This nanobody, a small single-domain antibody fragment, was aimed at a bacterial cupin type-2 domain-containing protein. Cupins are named for their barrel-like fold. The structures described here, and every gain, loss or tie in binding, are computer predictions, and none has been measured.

Target sequence: MFIFHKETTLEDLGNGVTRRILAHDGKMMAVEVNFEQGAIGPMHNHPHEQLTYVLSGEFEFTIGEEKHVVRAGDTLYKRPNIMHGCVCLKPGTLLDTFTPVREDFLKA
Starting nanobody sequence: QVQLQESGGGLVQAGGSLRLSCTASGRTSNIVIMGWFRQAPGKEREFVATVNAKGRYTDYADSVKGRFTISRDNAKNTVYLQMNSLKPEDTAVYYCAAWAYVDADRRSAEIYWGQGTQVTVSS

This is the structural model for those sequences.
Amino acid sequence: MFIFHKETTLEDLGNGVTRRILAHDGKMMAVEVNFEQGAIGPMHNHPHEQLTYVLSGEFEFTIGEEKHVVRAGDTLYKRPNIMHGCVCLKPGTLLDTFTPVREDFLKA
Amino acid sequence: QVQLQESGGGLVQAGGSLRLSCTASGRTSNIVIMGWFRQAPGKEREFVATVNAKGRYTDYADSVKGRFTISRDNAKNTVYLQMNSLKPEDTAVYYCAAWAYVDADRRSAEIYWGQGTQVTVSS
């Protein structure tokens, strides 16, 4: 399966955050999330296991009890149900990958 | 810097409804997002719903989508959680949360928690 970026839909999540659902099939899903400076990814959790790759920018991430500043090239592992959130320090983009598929993102 | 006070918890039968309220005080102008979490005995605290400062953008946990509605009254610095079609699995302590910037440059934010309000749904 090929998912071409120009054919994806940009969704406005509010407060300077936008999202594109990328490739997803079987047990895996890729999602692009874009942040303006100062935008917040609110603390939340979900049962999905998640890896995040920082494509660009700079973010203060909280994962469980740990807080660190991350930037392009850094990766984050988020175990199922761990509380996590971030503040965007420099505008940028995260690549979020999930297993299983975030079916909640696909509902209309 | 931000204080949160929940109200509206109680005992309700399955299928029933309940409305929670949370009022913010202190440095409320720094609040960007407010939301609700819950924690059942022996379980980790879990996300329920969030709403942004303007009240336009909401997000919900999959388990409550379609049954719960979050809303906000900025004049009262209050967020509401309307809980409909309640199930025994919704039984938990419900916590109000607020994300607020802690510095003038908006480079750091902290989450603030209320003390929690008990919701019990009987079968």
């Amino acid at each position: 399966m090929f998912i071409f970026h120009k054919e994806t839909t940009l969704e406005d999540l509010g407060n300077g955050v936008t999202r594109r659902i990328l490739a997803h099939d079987g047990k895996m899903m890729a999602v692009e999330v874009n942040f303006e400076q100062g935008a917040i990814g609110p603390m939340h959790n979900h049962p999905h296991e998640q890896l995040t790759y920082v494509l660009s920018g700079e973010f203060e991430f909280t994962i469980g009890e740990e807080k660190h500043v991350v930037r392009a090239g850094d990766t984050l592992y988020k175990r199922p149900n761990i509380m996590h959130g971030c503040v965007c320090l420099k505008p940028g983009t995260l690549l979020d990958t999930f297993t299983p598929v975030r079916e909640d993102f696909l509902k209309a | 810097q931000v204080q949160l006070q929940e109200s509206g918890g109680g005992l309700v039968q399955a299928g029933g409804s309940l409305r929670l309220s949370c009022t913010a005080s202190g440095r409320t102008s720094n609040i960007v997002i407010m939301g609700w979490f819950r924690q059942a005995p022996g379980k980790e605290r879990e996300f329920v719903a969030t709403v942004n400062a303007k009240g336009r953008y909401t997000d919900y946990a999959d388990s409550v989508k379609g049954r719960f509605t979050i809303s906000r009254d900025n004049a009262k610095n209050t967020v509401y959680l309307q809980m409909n079609s309640l199930k025994p699995e919704d039984t938990a302590v419900y916590y109000c949360a607020a994300w607020a910037y802690v510095d003038a440059d908006r480079r750091s934010a902290e989450i603030y928690w209320g003390q929690g309000t008990q919701v019990t749904v009987s079968s």

Residues were numbered sequentially along each chain as shown.

In its modelled pose, the starting nanobody used all three of its binding loops (CDR1, CDR2 and CDR3) and part of its framework. From CDR1, V32 and I33 rested on the target's I40, with I33 also reaching P42. In CDR2, N52 hydrogen-bonded to the target's N15, and Y57 covered D12, L13 and G14. CDR3 did the most: W99 lay over I40, P42 and M43, Y101 met G38 and I40, S108 bonded to E60, and E110 formed a salt bridge with K67. Framework residues R45 and F47 reached the target's N45, F47 also covering H44.

The starting nanobody was the first reference. Each design below changed the reference of the moment, and took its place only if it was predicted to bind better.

**Design 1: I33V, Y57R, W99Q**

These replacements touched all three loops. In CDR1, I33 lay against the target's I40 and P42. In CDR2, Y57 hydrogen-bonded to D12 and covered D12, L13 and G14. In CDR3, W99 spread over I40, P42 and M43.

After I33V, Y57R and W99Q, the predicted affinity for the target was higher, a clear but not dramatic gain. All three were carried forward in the new reference.

V33 kept P42 but lost I40. R57 bonded to the backbone of L13, and Q99 to the backbone of M43. Polar side chains that can bond to exposed backbone may have suited these spots, but the three changes were not separated.

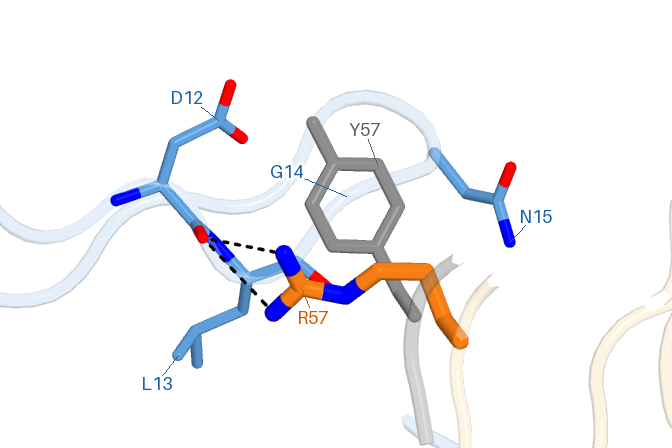
Close-up of I33V, Y57R, W99Q at Y57R, with the old side chain gray, the new one orange and the target's D12, L13, G14 and N15 blue. In every panel, a dashed line is a polar contact in that particular model; a bond that most other predictions lack is treated as absent in the text.

**Design 2: R57L, Y101F, R107F**

R57 held the backbone of the target's L13. In CDR3, Y101 hydrogen-bonded to the backbone of G38 and lay against I40, while R107 paired with E58 and covered L89.

The R57L, Y101F, R107F variant bound the target much worse, probably, so the reference stayed.

The model found no convincing placement for this nanobody, so its new contacts cannot be read. Phenylalanine lacks tyrosine's hydroxyl group and could not have kept the side-chain bond to G38, which may be part of the loss.

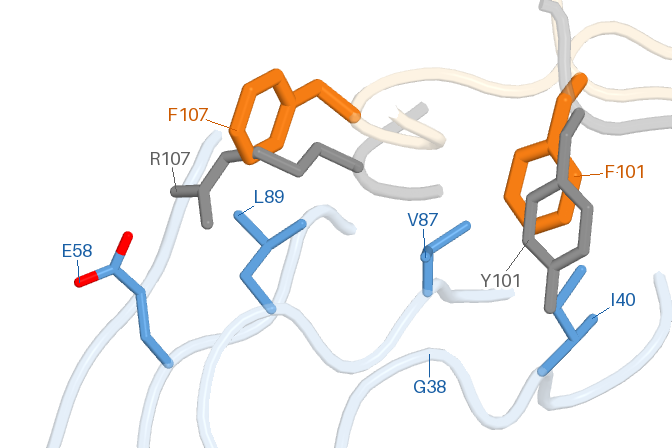
Close-up of Y101F and R107F near the target's G38, I40, E58, V87 and L89.

**Design 3: R57W, Q99M, Y101T**

R57 and Y101 had the contacts just described, and Q99 hydrogen-bonded to the backbone of the target's M43 while resting on its side.

Versus the reference, R57W, Q99M and Y101T together were predicted to bind far worse. None was kept.

Again the pose was too uncertain to interpret. Tryptophan is large but uncharged, so it may not have replaced what arginine offered at position 57. The other two changes could be equally to blame.

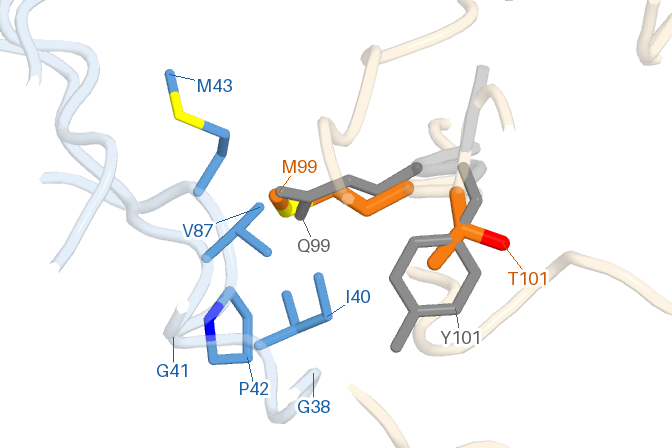
Close-up of Q99M and Y101T near the target's G38, I40, G41, P42, M43 and V87.

**Design 4: R57P, Y101V, R107Y**

The same three positions as in Design 2 were changed, with different side chains. R57 still held L13, Y101 met G38 and I40, and R107 paired with E58 beside L89.

Next to the reference, the R57P, Y101V, R107Y variant was expected to bind the target far worse, and the reference was unchanged.

No reliable pose emerged. Tyrosine at 107 carries no positive charge to balance the target's E58, a plausible cost, though not one this combination can isolate.

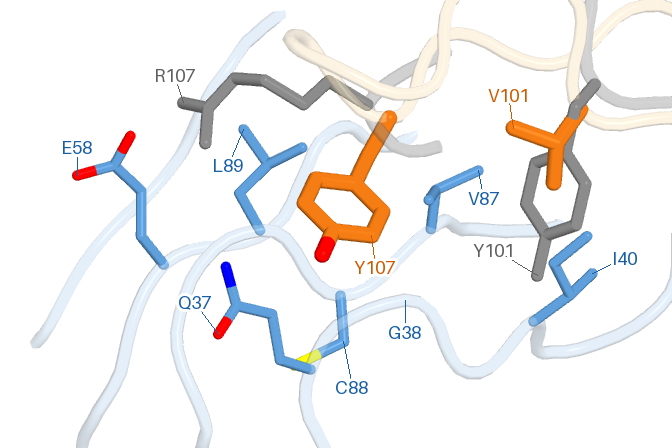
Close-up of R107Y and Y101V near the target's Q37, G38, I40, E58, V87, C88 and L89.

**Design 5: R106L**

This was a single replacement in CDR3. R106 came near the target's G38 and V87 but made only slight contact with them.

Should R106L be made, the prediction was that recognition of the target would deteriorate, by a plain margin. R106 stayed.

L106 made the same slight contacts. Nearby, R107 no longer rested on L89, though its salt bridge was not reported lost. These small differences do not fully explain the result.

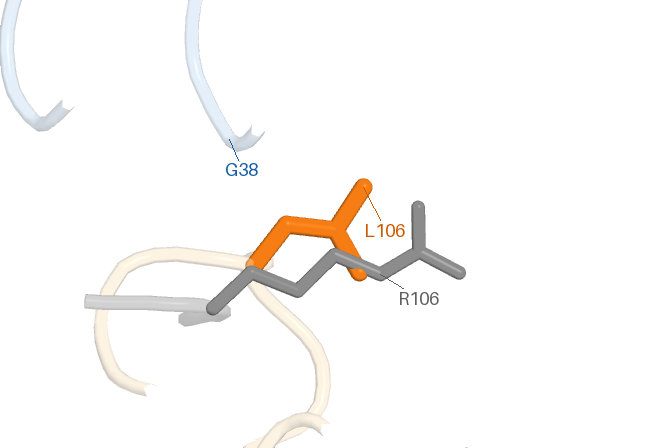
Close-up of R106L near the target's G38.

**Design 6: S108K, A109D, I111A**

Three CDR3 residues changed. S108 hydrogen-bonded to the target's E60, A109 used its backbone to bond to K67, and I111 lay on M43.

Once S108K, A109D and I111A were introduced, the predicted interaction between this binder and the target weakened severely. The reference was retained.

The modelled pose could not be trusted. Aspartate would have put a negative charge close to the greasy I40 and V87, which may have been unfavorable, but the design does not show which replacement mattered most.

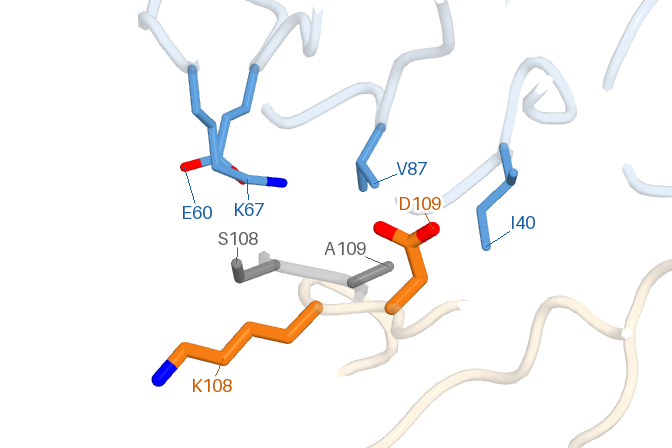
Close-up of A109D and S108K near the target's I40, E60, K67 and V87.

**Design 7: R106P**

Position 106 was changed again, by itself. As before, R106 only grazed the target's G38 and V87.

After R106P, the predicted affinity for the target was lower, again by a plain margin, and arginine was kept.

P106 grazed the same two residues. Elsewhere, A109 gained contact with I40, while R57 lost its bond to the backbone of L13. Proline, like leucine, lacks arginine's charge, and that may matter here, but the direct contacts do not show how.

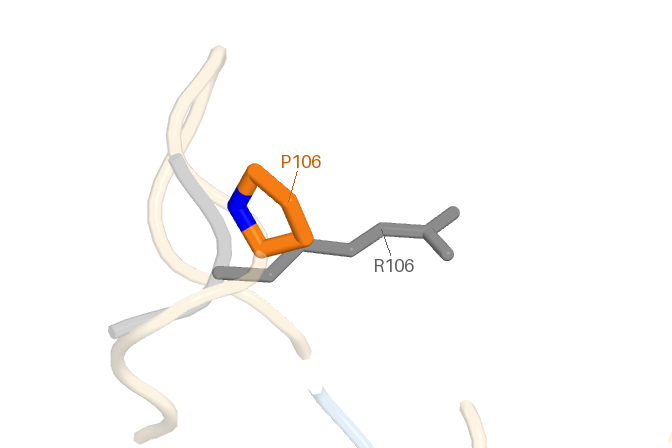
Close-up of R106P, where no target residue is close enough to be drawn.

**Design 8: R57K, A109V, I111L**

These were gentler replacements. R57 bonded to the backbone of the target's L13 and lay against it, A109 made its backbone bond to K67, and I111 covered M43.

The R57K, A109V, I111L variant bound the target about equally, probably. With no clear gain, it did not displace the reference.

K57 still rested on L13 but lost the hydrogen bond. V109 reached I40 and V87 in place of the bond to K67, and L111 stayed on M43. Each new side chain kept the broad character of the old one, positive or nonpolar, which may be why little changed overall.

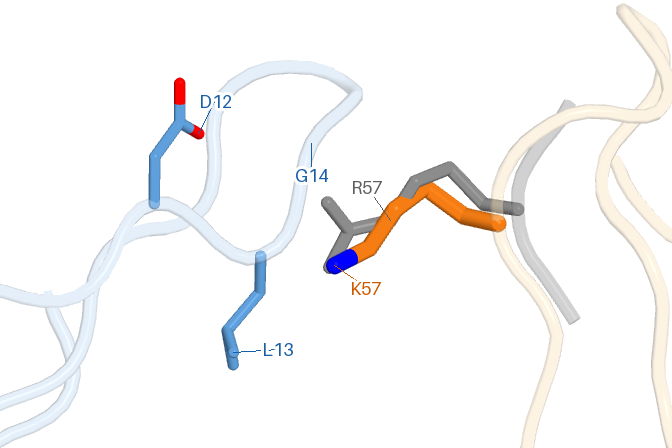
Close-up of R57K near the target's D12, L13 and G14.

**Design 9: V32F, R57D, R106N**

V32, in CDR1, rested on the target's I40. R57 held L13, and R106 sat near G38 and V87.

Versus the reference, V32F, R57D and R106N were predicted to bind far worse as a group. All three were dropped.

The pose was not dependable enough to give new contacts. Aspartate reverses the charge at position 57, close to the target's own acidic D12, so repulsion may have contributed.

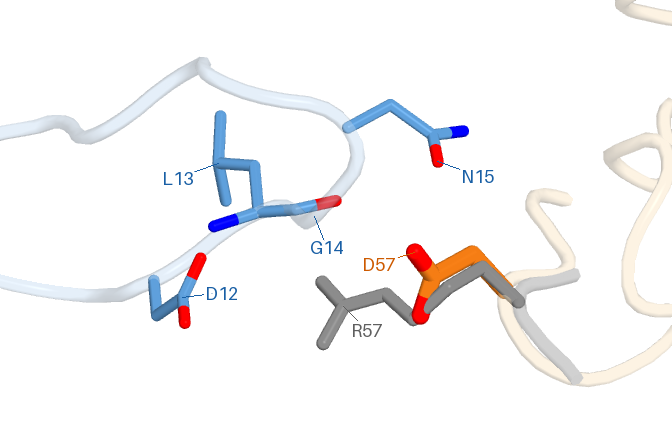
Close-up of R57D near the target's D12, L13, G14 and N15, with the variant laid onto the earlier design's pose.

**Design 10: V33M, S108K, A109E**

V33 lay against the target's P42, S108 hydrogen-bonded to E60, and A109 held K67 through its backbone.

Next to the reference, the V33M, S108K, A109E variant was expected to bind the target far worse, and it was set aside.

Once more, the model gave no trustworthy arrangement. Lysine at 108 might have been expected to suit the acidic E60, so simple charge matching does not account for this result. Glutamate at 109, near greasy I40 and V87, may have been a burden.

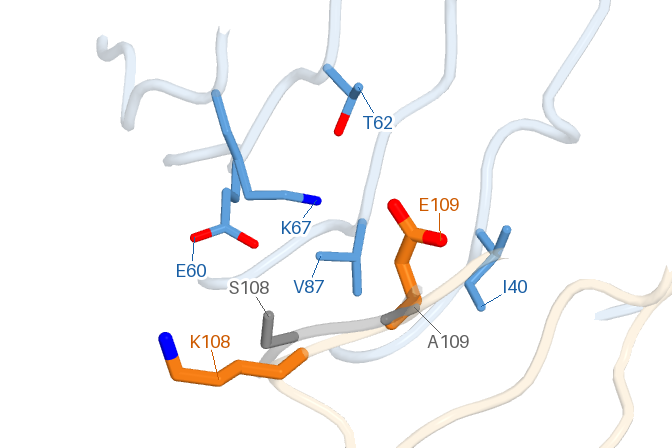
Close-up of A109E and S108K near the target's I40, E60, T62, K67 and V87.

**Design 11: E110R**

Here one CDR3 residue changed. E110 formed a salt bridge with the target's K67.

Should E110R be made, the prediction was that recognition of the target would deteriorate plainly. Glutamate remained in the reference.

R110 made no lasting contact with the target. Arginine and K67 are both positive, so an attraction was probably exchanged for repulsion.

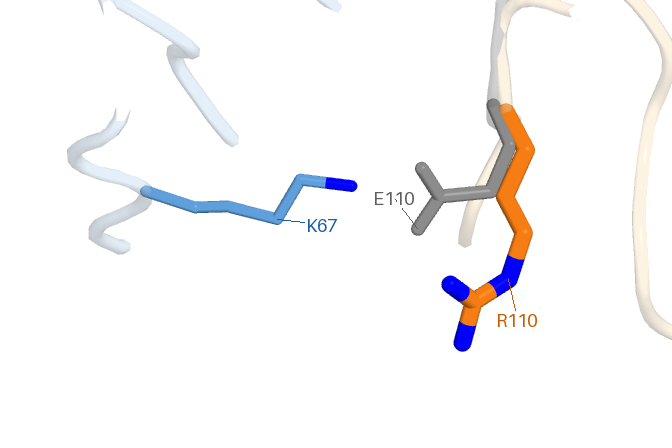
Close-up of E110R near the target's K67.

**Design 12: E110D**

The same position received a shorter side chain. E110 was still paired with the target's K67.

Once E110D was introduced, the predicted interaction between this binder and the target persisted essentially unaltered. The reference kept E110.

D110 also formed the salt bridge with K67, while R57, elsewhere, lost its bond to the backbone of L13. Keeping the negative charge probably mattered more than the exact length of the side chain.

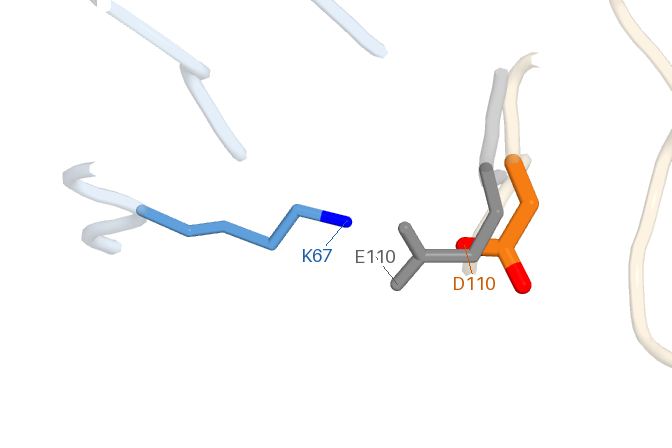
Close-up of E110D near the target's K67.

**Design 13: A109L**

A109, in CDR3, bonded to the target's K67 through its backbone, and its small side chain added little.

After A109L, the predicted affinity for the target was much higher. L109 was carried forward into a new reference.

L109 kept the backbone bond and also covered I40. Y101 lost its contacts with G38 and I40. The larger nonpolar side chain probably suited the greasy surface there well enough to outweigh that loss.

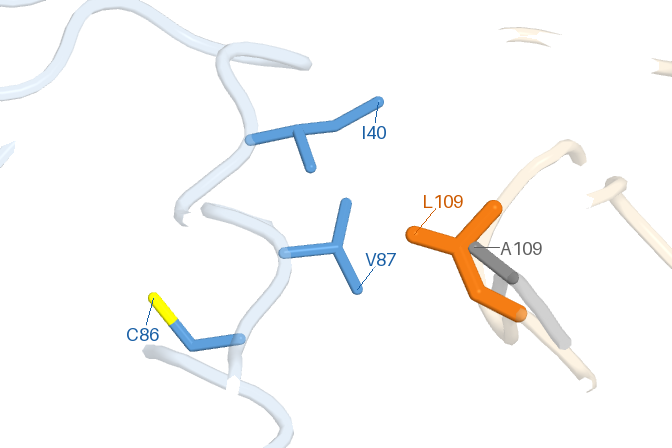
Close-up of A109L near the target's I40, C86 and V87.

**Design 14: N30S, V32A, A53R**

N30 in CDR1 and A53 in CDR2 had no lasting contact with the target, while V32 rested on I40.

The N30S, V32A, A53R variant bound the target better, probably, by a clear margin. All three replacements were carried forward.

S30 and R53 still made no lasting contact, and A32 only grazed I40. Around them, V33 gained I40, K54 made a backbone bond to N15, and R57 moved onto N15, giving up its bond to L13. The smaller alanine may have let V33 settle on I40, but credit cannot be divided among the three.

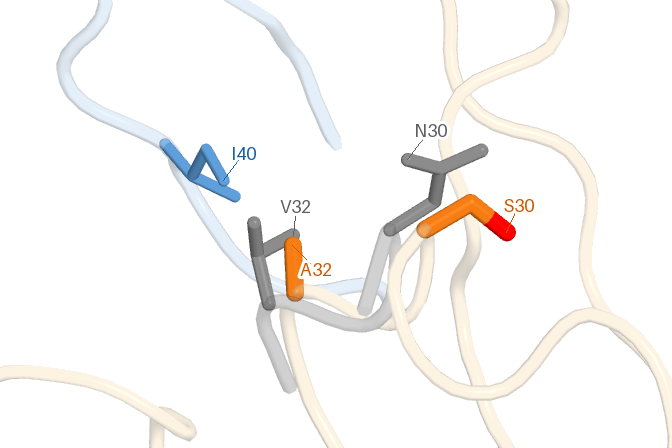
Close-up of V32A and N30S near the target's I40.

**Design 15: T50S, G55A, R107F**

In CDR2, T50 grazed the target's P42 and M43, and G55 grazed N15. In CDR3, R107 paired with E58 and covered L89.

Versus the reference, T50S, G55A and R107F were predicted to bind far worse together, and none was retained.

F107 moved onto Q37 and G38, leaving E58 without its charged partner, a likely cost. Contacts with N15 from K54 and R57 also disappeared, as did a bond from S108 to K67. New contacts from F37, Y101 and L109 evidently did not compensate.

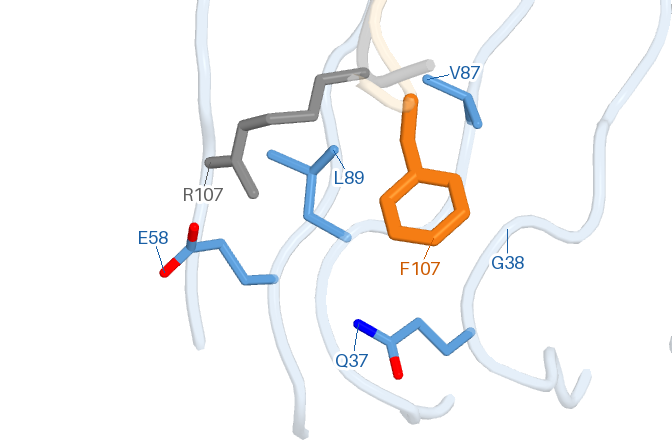
Close-up of R107F near the target's Q37, G38, E58, V87 and L89.

**Design 16: D59M**

D59, in CDR2, only grazed the target's P42.

Next to the reference, the D59M variant was expected to bind the target about equally well, so the reference stood.

M59 lay against both P42 and H44. Methionine's nonpolar side chain gained contact, yet the prediction hardly moved, and the contacts do not explain why.

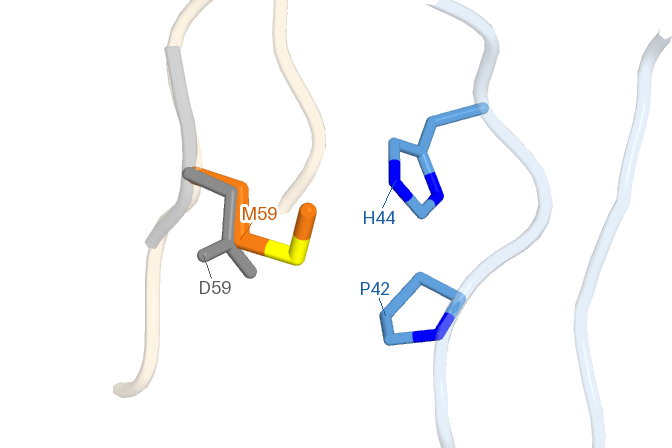
Close-up of D59M near the target's P42 and H44.

**What this target wants from a binder**

The best design overall was Design 14, which also contained the replacements from Designs 1 and 13. It was predicted to bind far better than the starting nanobody.

Final nanobody sequence: QVQLQESGGGLVQAGGSLRLSCTASGRTSSIAVMGWFRQAPGKEREFVATVNRKGRRTDYADSVKGRFTISRDNAKNTVYLQMNSLKPEDTAVYYCAAQAYVDADRRSLEIYWGQGTQVTVSS

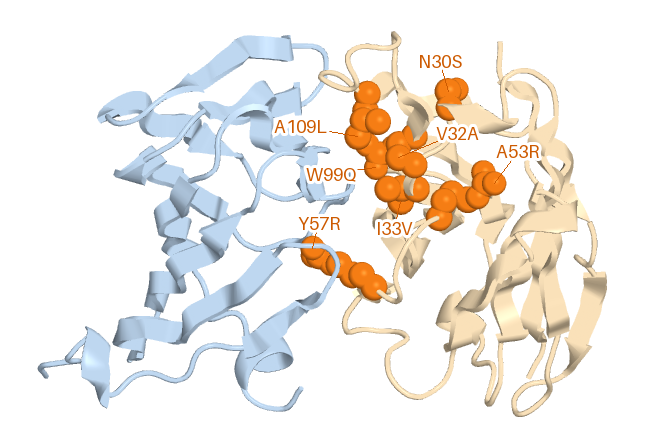
The whole final complex, with the target pale blue, the binder pale orange and the side chains that differ from the start as orange spheres.

The clearest lessons come from single replacements. At binder position 109, the predictions favor leucine, which covers the target's I40 and V87 while its backbone holds K67. Valine was tolerated in a group, whereas aspartate and glutamate appeared only in groups that fared badly. Position 110 wants a negative charge facing K67: glutamate and aspartate were about equal, and arginine was worse. Position 106 favors arginine over leucine or proline, for reasons the contacts leave open.

Other lessons are less certain because changes came together. Arginine at 107, opposite E58, looks worth keeping, since every group that replaced it with an aromatic residue did far worse. At 57, a positive side chain near L13 and N15 seems preferable, with lysine tolerated. Glutamine at 99 suits the backbone of M43, serine at 108 sits well between E60 and K67, and isoleucine or leucine at 111 can cover M43. Small nonpolar residues at 32 and 33 fit beside I40 and P42. Position 59 appears permissive.

Overall, the predictions favor a nonpolar center over I40 and V87, ringed by charges that oppose E58 and K67. They advise against placing acidic residues at that center, or giving up the charged partners around it.